# Mutating a minibinder against a Daboia siamensis snaclec

The binder covered a patch of strands and loops on snaclec coagulation factor X-activating enzyme light chain 1, from Daboia siamensis. This surface was largely aromatic and aliphatic, with a few charged and polar side chains.

Target sequence: VLDCPSGWLSYEQHCYKGFNDLKNWTDAEKFCTEQKKGSHLVSLHSREEEEFVVNLISENLEYPATWIGLGNMWKDCRMEWSDRGNVKYKALAEESYCLIMITHEKEWKSMTCNFIAPVVCKF

Starting minibinder, 93 residues: SEIIDLVRKALKKFDEFETLSERIDYILENKDEFFRLLRKFVRENSGELKTIAENLITAIQQLVESEDQEDKELMIQHADAIMKRLVRAYENQ

This is the structural model for those sequences.
Amino acid sequence: VLDCPSGWLSYEQHCYKGFNDLKNWTDAEKFCTEQKKGSHLVSLHSREEEEFVVNLISENLEYPATWIGLGNMWKDCRMEWSDRGNVKYKALAEESYCLIMITHEKEWKSMTCNFIAPVVCKF
Amino acid sequence: SEIIDLVRKALKKFDEFETLSERIDYILENKDEFFRLLRKFVRENSGELKTIAENLITAIQQLVESEDQEDKELMIQHADAIMKRLVRAYENQ
């Protein structure tokens, strides 16, 4: 609502900023929390919000894809024991996946979380 | 610098190729030379140039390790962007 910090763009009560620093997903999320209190990797809740973020990326970032705030598909896709216990031990055959947004296509793709990609933070 | 010449050559080749697969193959066929020159460059530089070179090493390593063609196609596009960034940063210092 308002006056976003210098360098951040305002949209619908939130502030957004893109960074060309390449990071894996976990480091990207940590980076956002360190840039501004309450900031996280960008979440996208509508086509209109996505279009705003795509324009921000196109104008400010130099890479064809960027991280978004959906990571560790197991965590977001019900990685909880049915007895509601925490999942700490994992004997998974494959690595966790994180979602990257391919800007030109406006499509989300799963990708190994170790991939290095630029960052868009939202608060 | 030898890595900058190698990267410029790769970027010219990329412009001549019709497919991403050709770009992927070119990098993989020359990976040992890229790694050798990039690692030397990382030791000899600091700041932004070092960081970009380290990112390029990581990108190429991930390309080498990947078995999924769709992943490789995105990885090579990121590597292309990193290479362009390296040349630009080198020329602007």
């Amino acid at each position: 609502v308002l006056d976003c910090p210098s360098g951040w763009l305002s949209y619908e009560q939130h502030c957004y900023k893109g960074f060309n620093d390449l990071k894996n997903w976990t480091d990207a999320e940590k980076f956002c929390t360190e840039q501004k209190k309450g900031s996280h990797l960008v979440s996208l809740h509508s086509r209109e919000e996505e279009e705003f973020v795509v324009n921000l990326i196109s104008e400010n970032l130099e890479y064809p894809a960027t991280w978004i705030g959906l990571g560790n598909m197991w965590k977001d896709c019900r990685m909880e024991w049915s007895d509601r216990g925490n999942v700490k031990y994992k004997a998974l055959a494959e690595e966790s996946y994180c979602l990257i947004m391919i800007t030109h296509e406006k499509e989300w793709k799963s990708m190994t979380c170790n991939f290095i990609a630029p960052v868009v933070c939202k608060f | 610098s030898e890595i900058i010449d190698l990267v410029r050559k790769a970027l010219k080749k990329f412009d001549e190729f019709e497919t991403l697969s050709e770009r992927i193959d070119y990098i993989l066929e020359n990976k040992d030379e890229f790694f050798r020159l990039l690692r030397k460059f990382v030791r000899e530089n600091s700041g932004e140039l070092k960081t970009i070179a380290e990112n390029l090493i990581t990108a190429i390593q991930q390309l080498v390790e990947s078995e999924d063609q769709e992943d490789k196609e995105l990885m090579i596009q990121h590597a292309d962007a990193i290479m362009k960034r390296l040349v630009r940063a080198y020329e602007n210092q």

Binder helix 4 lay across target Tyr63, Ala65, Ile100 and Phe115 and formed salt bridges with target Glu62 and Lys109. Helix 3 met target Leu22, Asn114 and Ile116. All structures here were computed, and each binding verdict came from assessing the modelled interface, not from an experiment. Mutations refer to the binder, whose starting sequence was the first running best.

## Trial 1: His78→Val, Ile82→Ala

This pair was predicted to be severely damaging. Binder His78 had nestled among target Tyr63, Pro64, Ala65, Phe115 and Ala117, hydrogen bonding to the backbone of Ala65 and Ile116, while binder Ile82 touched target Leu22. The mutant could not be placed reliably, perhaps because smaller side chains left this surface unfilled.

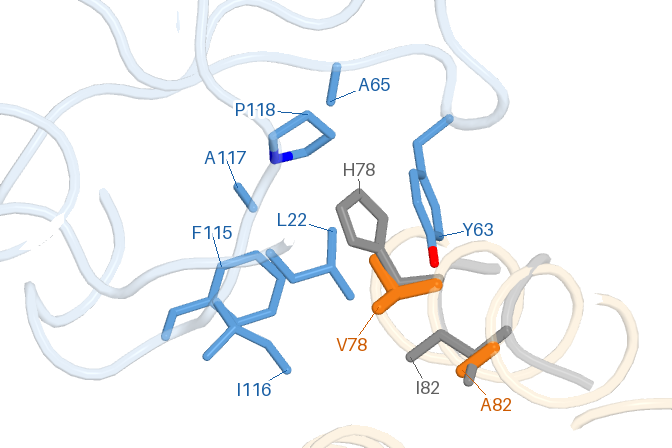
His78→Val and Ile82→Ala near target Leu22, Tyr63 and Phe115, with old side chains gray, new ones orange and target residues blue. These views use one predicted model apiece and draw its polar contacts as dashes; the text counts only contacts that most of the models share.

## Trial 2: Thr58→Tyr, Gln62→Ala, His78→Lys, Arg85→Asn

Heavy damage was predicted for these mutations. Besides the histidine, they replaced residues that had touched target Ile116, hydrogen bonded to the Asn114 backbone and paired with Glu62. No dependable binding arrangement emerged, so the cause remained unresolved.

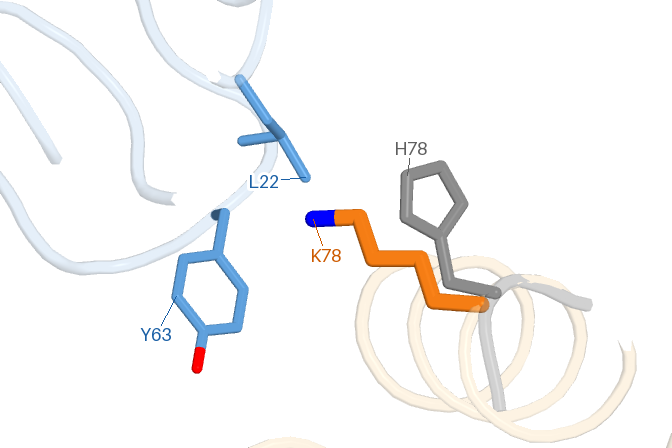
His78→Lys near target Leu22 and Tyr63, with the old binder overlaid on the new pose.

## Trial 3: Gln62→Trp, Asp71→Tyr, Ala81→Thr, Arg85→Lys

The set was predicted to be strongly damaging, and the binder's placement became uncertain. Binder Asp71 had paired with target Lys109, and binder Ala81 had rested against target Tyr63. Added bulk or the lost charge may have contributed.

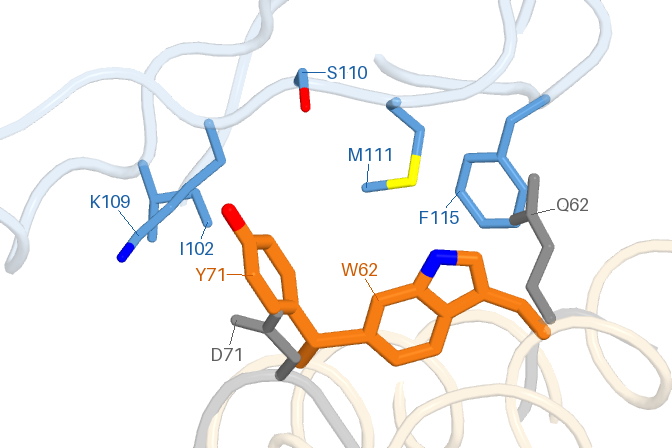
Asp71→Tyr and Gln62→Trp near target Lys109, Met111 and Phe115, with the old binder overlaid on the new pose.

## Trial 4: Thr58→Met, Gln77→Ser, His78→Ile, Arg85→Tyr

Modelling marked this combination as very damaging and found no convincing complex. Binder Gln77 had only grazed target Pro64. Likelier causes were that isoleucine lacks histidine's ring and polar atoms, and that tyrosine cannot form a salt bridge with target Glu62.

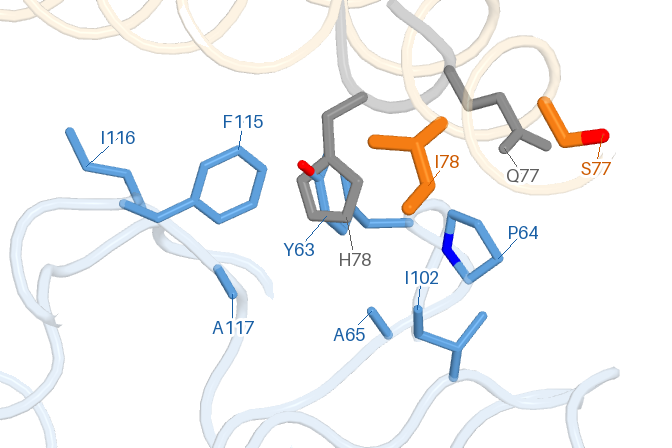
His78→Ile and Gln77→Ser near target Tyr63, Pro64 and Phe115.

## Trial 5: Asn55→Val, Thr58→Phe, Glu70→Met, Gln77→Val

These hydrophobic replacements were predicted to be severely damaging. Binder Asn55 and Thr58 had both leaned on target Ile116, while binder Glu70 and Gln77 were marginal contacts. A large ring at 58 may have crowded the interface, but the modelled complex was too uncertain to tell.

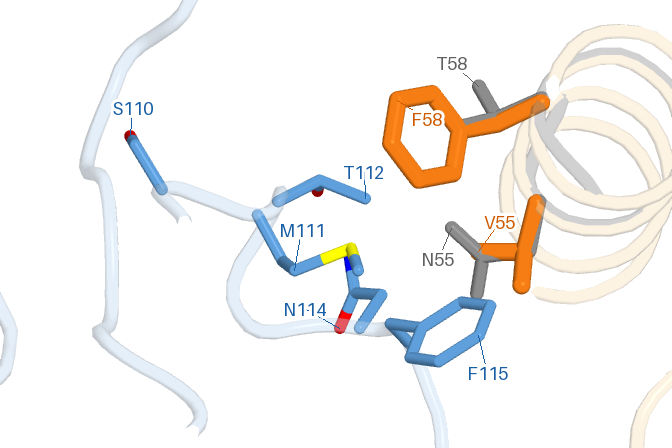
Asn55→Val and Thr58→Phe near target Met111, Asn114 and Phe115, with the old binder overlaid on the new pose.

## Trial 6: Asp71→Glu, His78→Phe, Ile82→Gly, Arg85→Lys

Together these were predicted to be tolerated, with no real change, and were not kept. Binder Phe78 gave up histidine's hydrogen bonds but retained its packing and reached target Ile100 and Pro118, suggesting that another flat ring could serve here. Binder Lys85 still paired with target Glu62. Binder Glu71 traded its salt bridge for a hydrogen bond to the target Thr112 backbone, and binder Gly82 lost target Leu22.

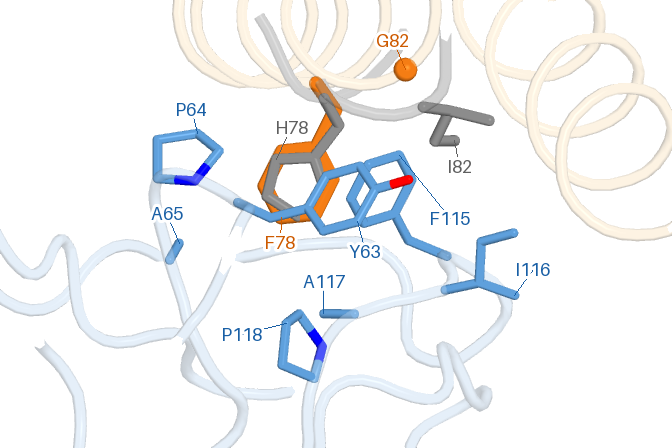
His78→Phe and Ile82→Gly near target Tyr63, Phe115 and Pro118.

## Trial 7: Asn55→Asp, Asp71→Ser

The predicted effect was damaging. Binder Asp55 still touched target Leu22 and Ile116, and binder Ser71 still touched target Met111. However, the salt bridges from position 71 to target Lys109 and from binder Arg85 to target Glu62 disappeared, which may explain the decline.

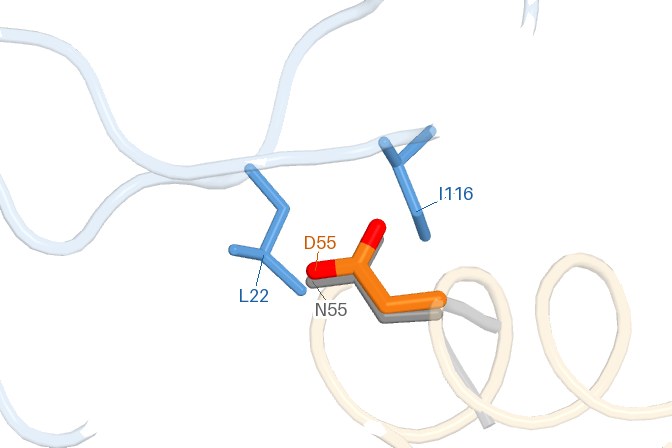
Asn55→Asp beside target Leu22 and Ile116.

## Trial 8: Thr58→Val, Asp71→Phe

This pair also came out as damaging in the prediction. Binder Val58 stayed against target Ile116. Binder Phe71 spread over target Met111, Thr112 and Phe115 but lost the salt bridge, while binder Leu74 lost target Ile100 and Met111. The new packing apparently did not compensate.

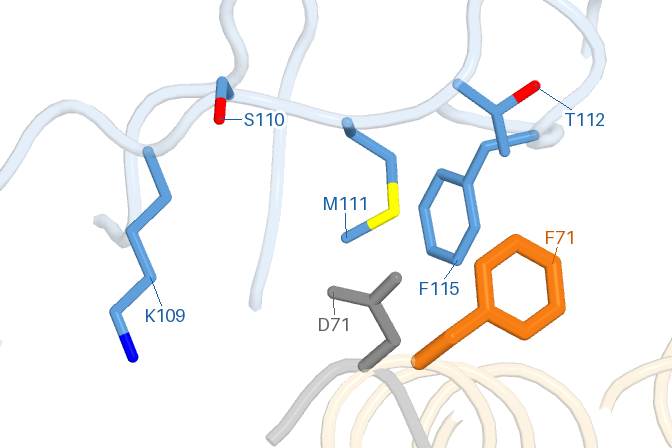
Asp71→Phe near target Lys109, Met111, Thr112 and Phe115.

## Trial 9: Leu74→Ile

This mutation was predicted to be advantageous and gave a new running best. Leucine had contacted target Ala65, Ile100, Lys109, Met111 and Phe115; isoleucine released Ala65 and Lys109 and gained Ile102. Branching closer to the backbone probably suited this hydrophobic strand surface better, with no change in size.

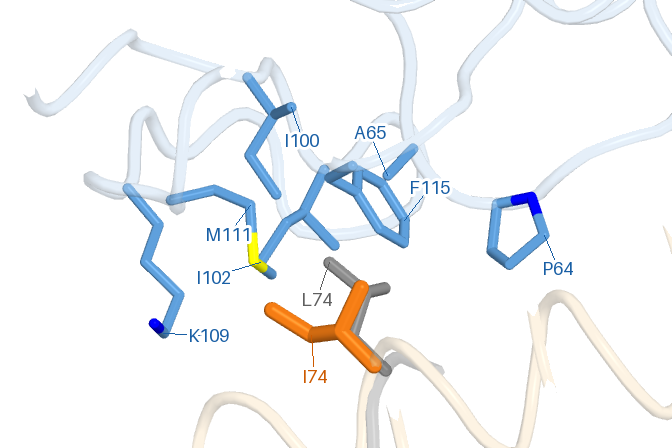
Leu74→Ile among target Ile100, Ile102, Met111 and Phe115.

## Trial 10: Asn55→Trp, His78→Val, Ile82→Leu, Arg88→Asn

Against the new running best, these were predicted to be strongly damaging. Binder Val78 reached only target Pro64, and both salt bridges to target Glu62 vanished. Those losses seemingly outweighed new contacts from binder Trp55 to target Asp21 and from binder Leu82 to target Tyr63.

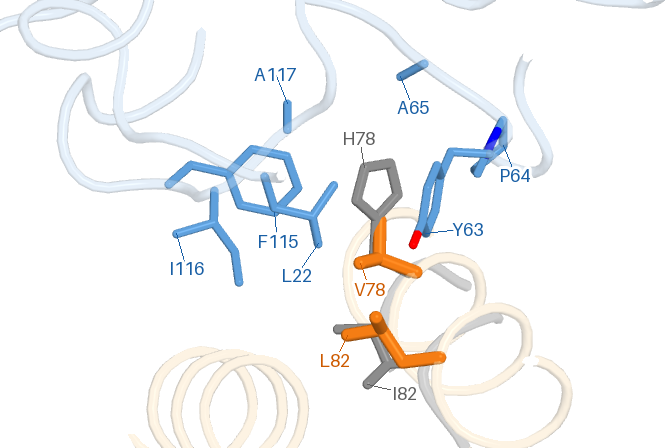
His78→Val and Ile82→Leu near target Leu22, Tyr63 and Pro64.

## Trial 11: Met75→Pro, His78→Phe

Predicted to be tolerated but neutral, this pair was not carried forward. Binder Pro75 kept the contact with target Phe115, although proline usually strains a helix. Binder Phe78 again exchanged hydrogen bonds for broader packing, adding target Leu22, Ile100 and Pro118.

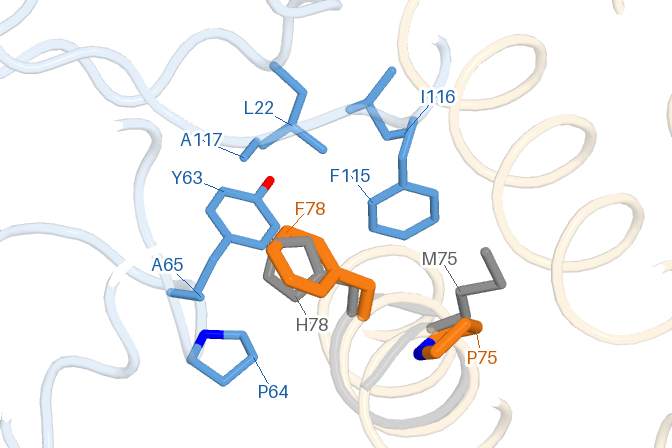
His78→Phe and Met75→Pro near target Leu22, Tyr63 and Phe115.

## Trial 12: Val7→Ala, Ala59→Gln

The pair was predicted to be slightly advantageous and joined the running best. Neither position had made a lasting target contact, but the longer binder Gln59 now reached target Phe115 and Ile116. That packing plausibly helped, though its effect was not separated from the helix 1 mutation.

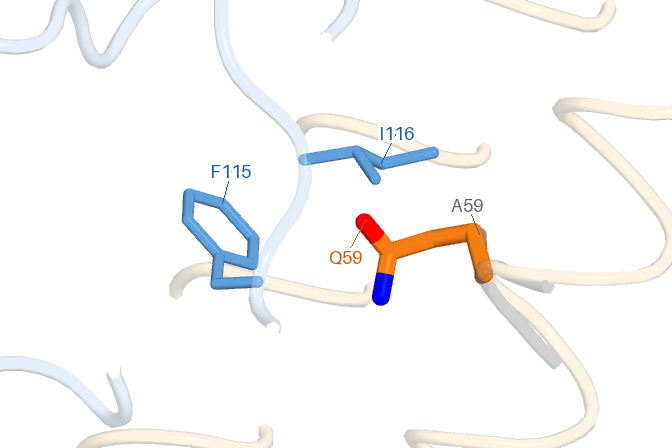
Ala59→Gln beside target Phe115 and Ile116.

## Trial 13: Ile27→Met, Ile52→Leu, Asn55→Asp, Gln61→Asn

These mutations were advantageous in the prediction, and all were kept. Binder Met27 and Asn61 made no steady contact, binder Leu52 brushed target Tyr63, and binder Asp55 remained against target Leu22 and Ile116. The unchanged binder Arg85 gained packing against target Glu62 and hydrogen bonds to target Tyr63 and the Asn20 backbone. The helices may have settled differently, but no single mutation could be credited.

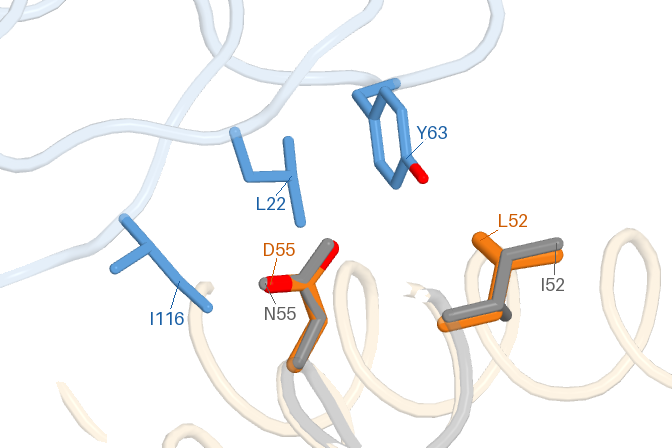
Asn55→Asp and Ile52→Leu near target Leu22, Tyr63 and Ile116.

## Trial 14: Ser21→Glu, Asp55→Asn, Asp71→Ser, Ala89→Glu

This set was predicted to be tolerated without benefit, so the running best stood. Binder positions 21 and 89 stayed off the interface, while 55 and 71 kept their packing partners. Binder Asp71 no longer paired with target Lys109 in the running best, which may explain why serine was accommodated here.

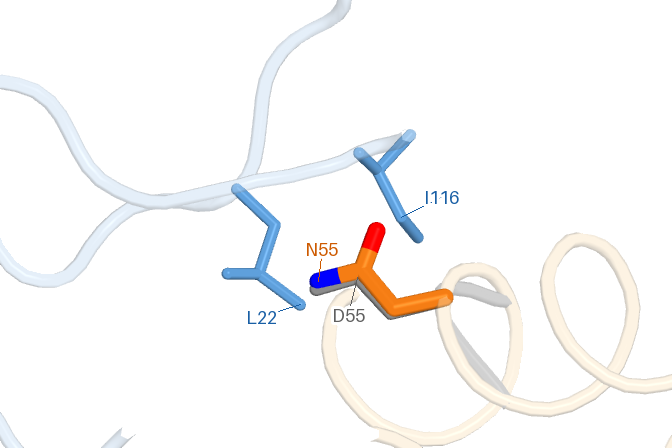
Asp55→Asn beside target Leu22 and Ile116.

## Trial 15: Glu18→Asp, Glu67→Lys

Predicted binding was essentially unchanged, making the pair tolerated, and it was not retained. Both positions lay in binder loops without steady target contact before or after, consistent with even a charge reversal mattering little.

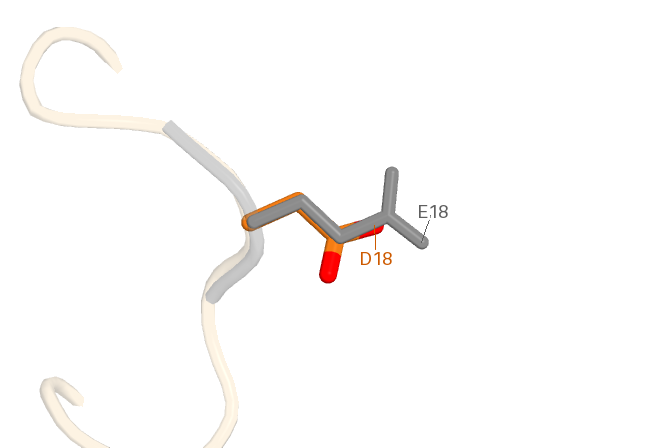
Glu18→Asp, with no target residue near enough to draw.

## The overall best design

The design from trial 13 was the overall best, with a confidently modelled interface and far better predicted binding than the start. It carried Val7→Ala, Ile27→Met, Ile52→Leu, Asn55→Asp, Ala59→Gln, Gln61→Asn and Leu74→Ile.

Final sequence: SEIIDLARKALKKFDEFETLSERIDYMLENKDEFFRLLRKFVRENSGELKTLAEDLITQINQLVESEDQEDKEIMIQHADAIMKRLVRAYENQ

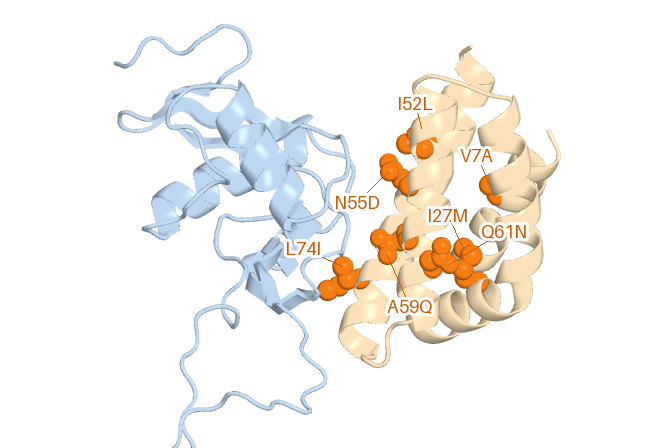
The final complex, with the target pale blue, the binder pale orange and side chains that differ from the start as orange spheres.

## What this target wanted from a binder

The predictions favored an interface centered on binder helix 4, with isoleucine at 74 against target Ile100, Ile102, Met111 and Phe115, and a flat ring, histidine or phenylalanine, at 78 among target Tyr63, Ala65 and Phe115. Around this center, the best design paired binder Arg85 and Arg88 with target Glu62, and binder Glu70 with target Lys109. On helix 3, aspartate or asparagine at 55, threonine at 58 and glutamine at 59 suited the surface around target Ile116.

The predictions disfavored designs with valine, isoleucine or lysine at 78, bulky residues at 58, or an uncharged residue at 71 while that position still paired with target Lys109. Each of these appeared only alongside other mutations, so they are cautions rather than isolated effects.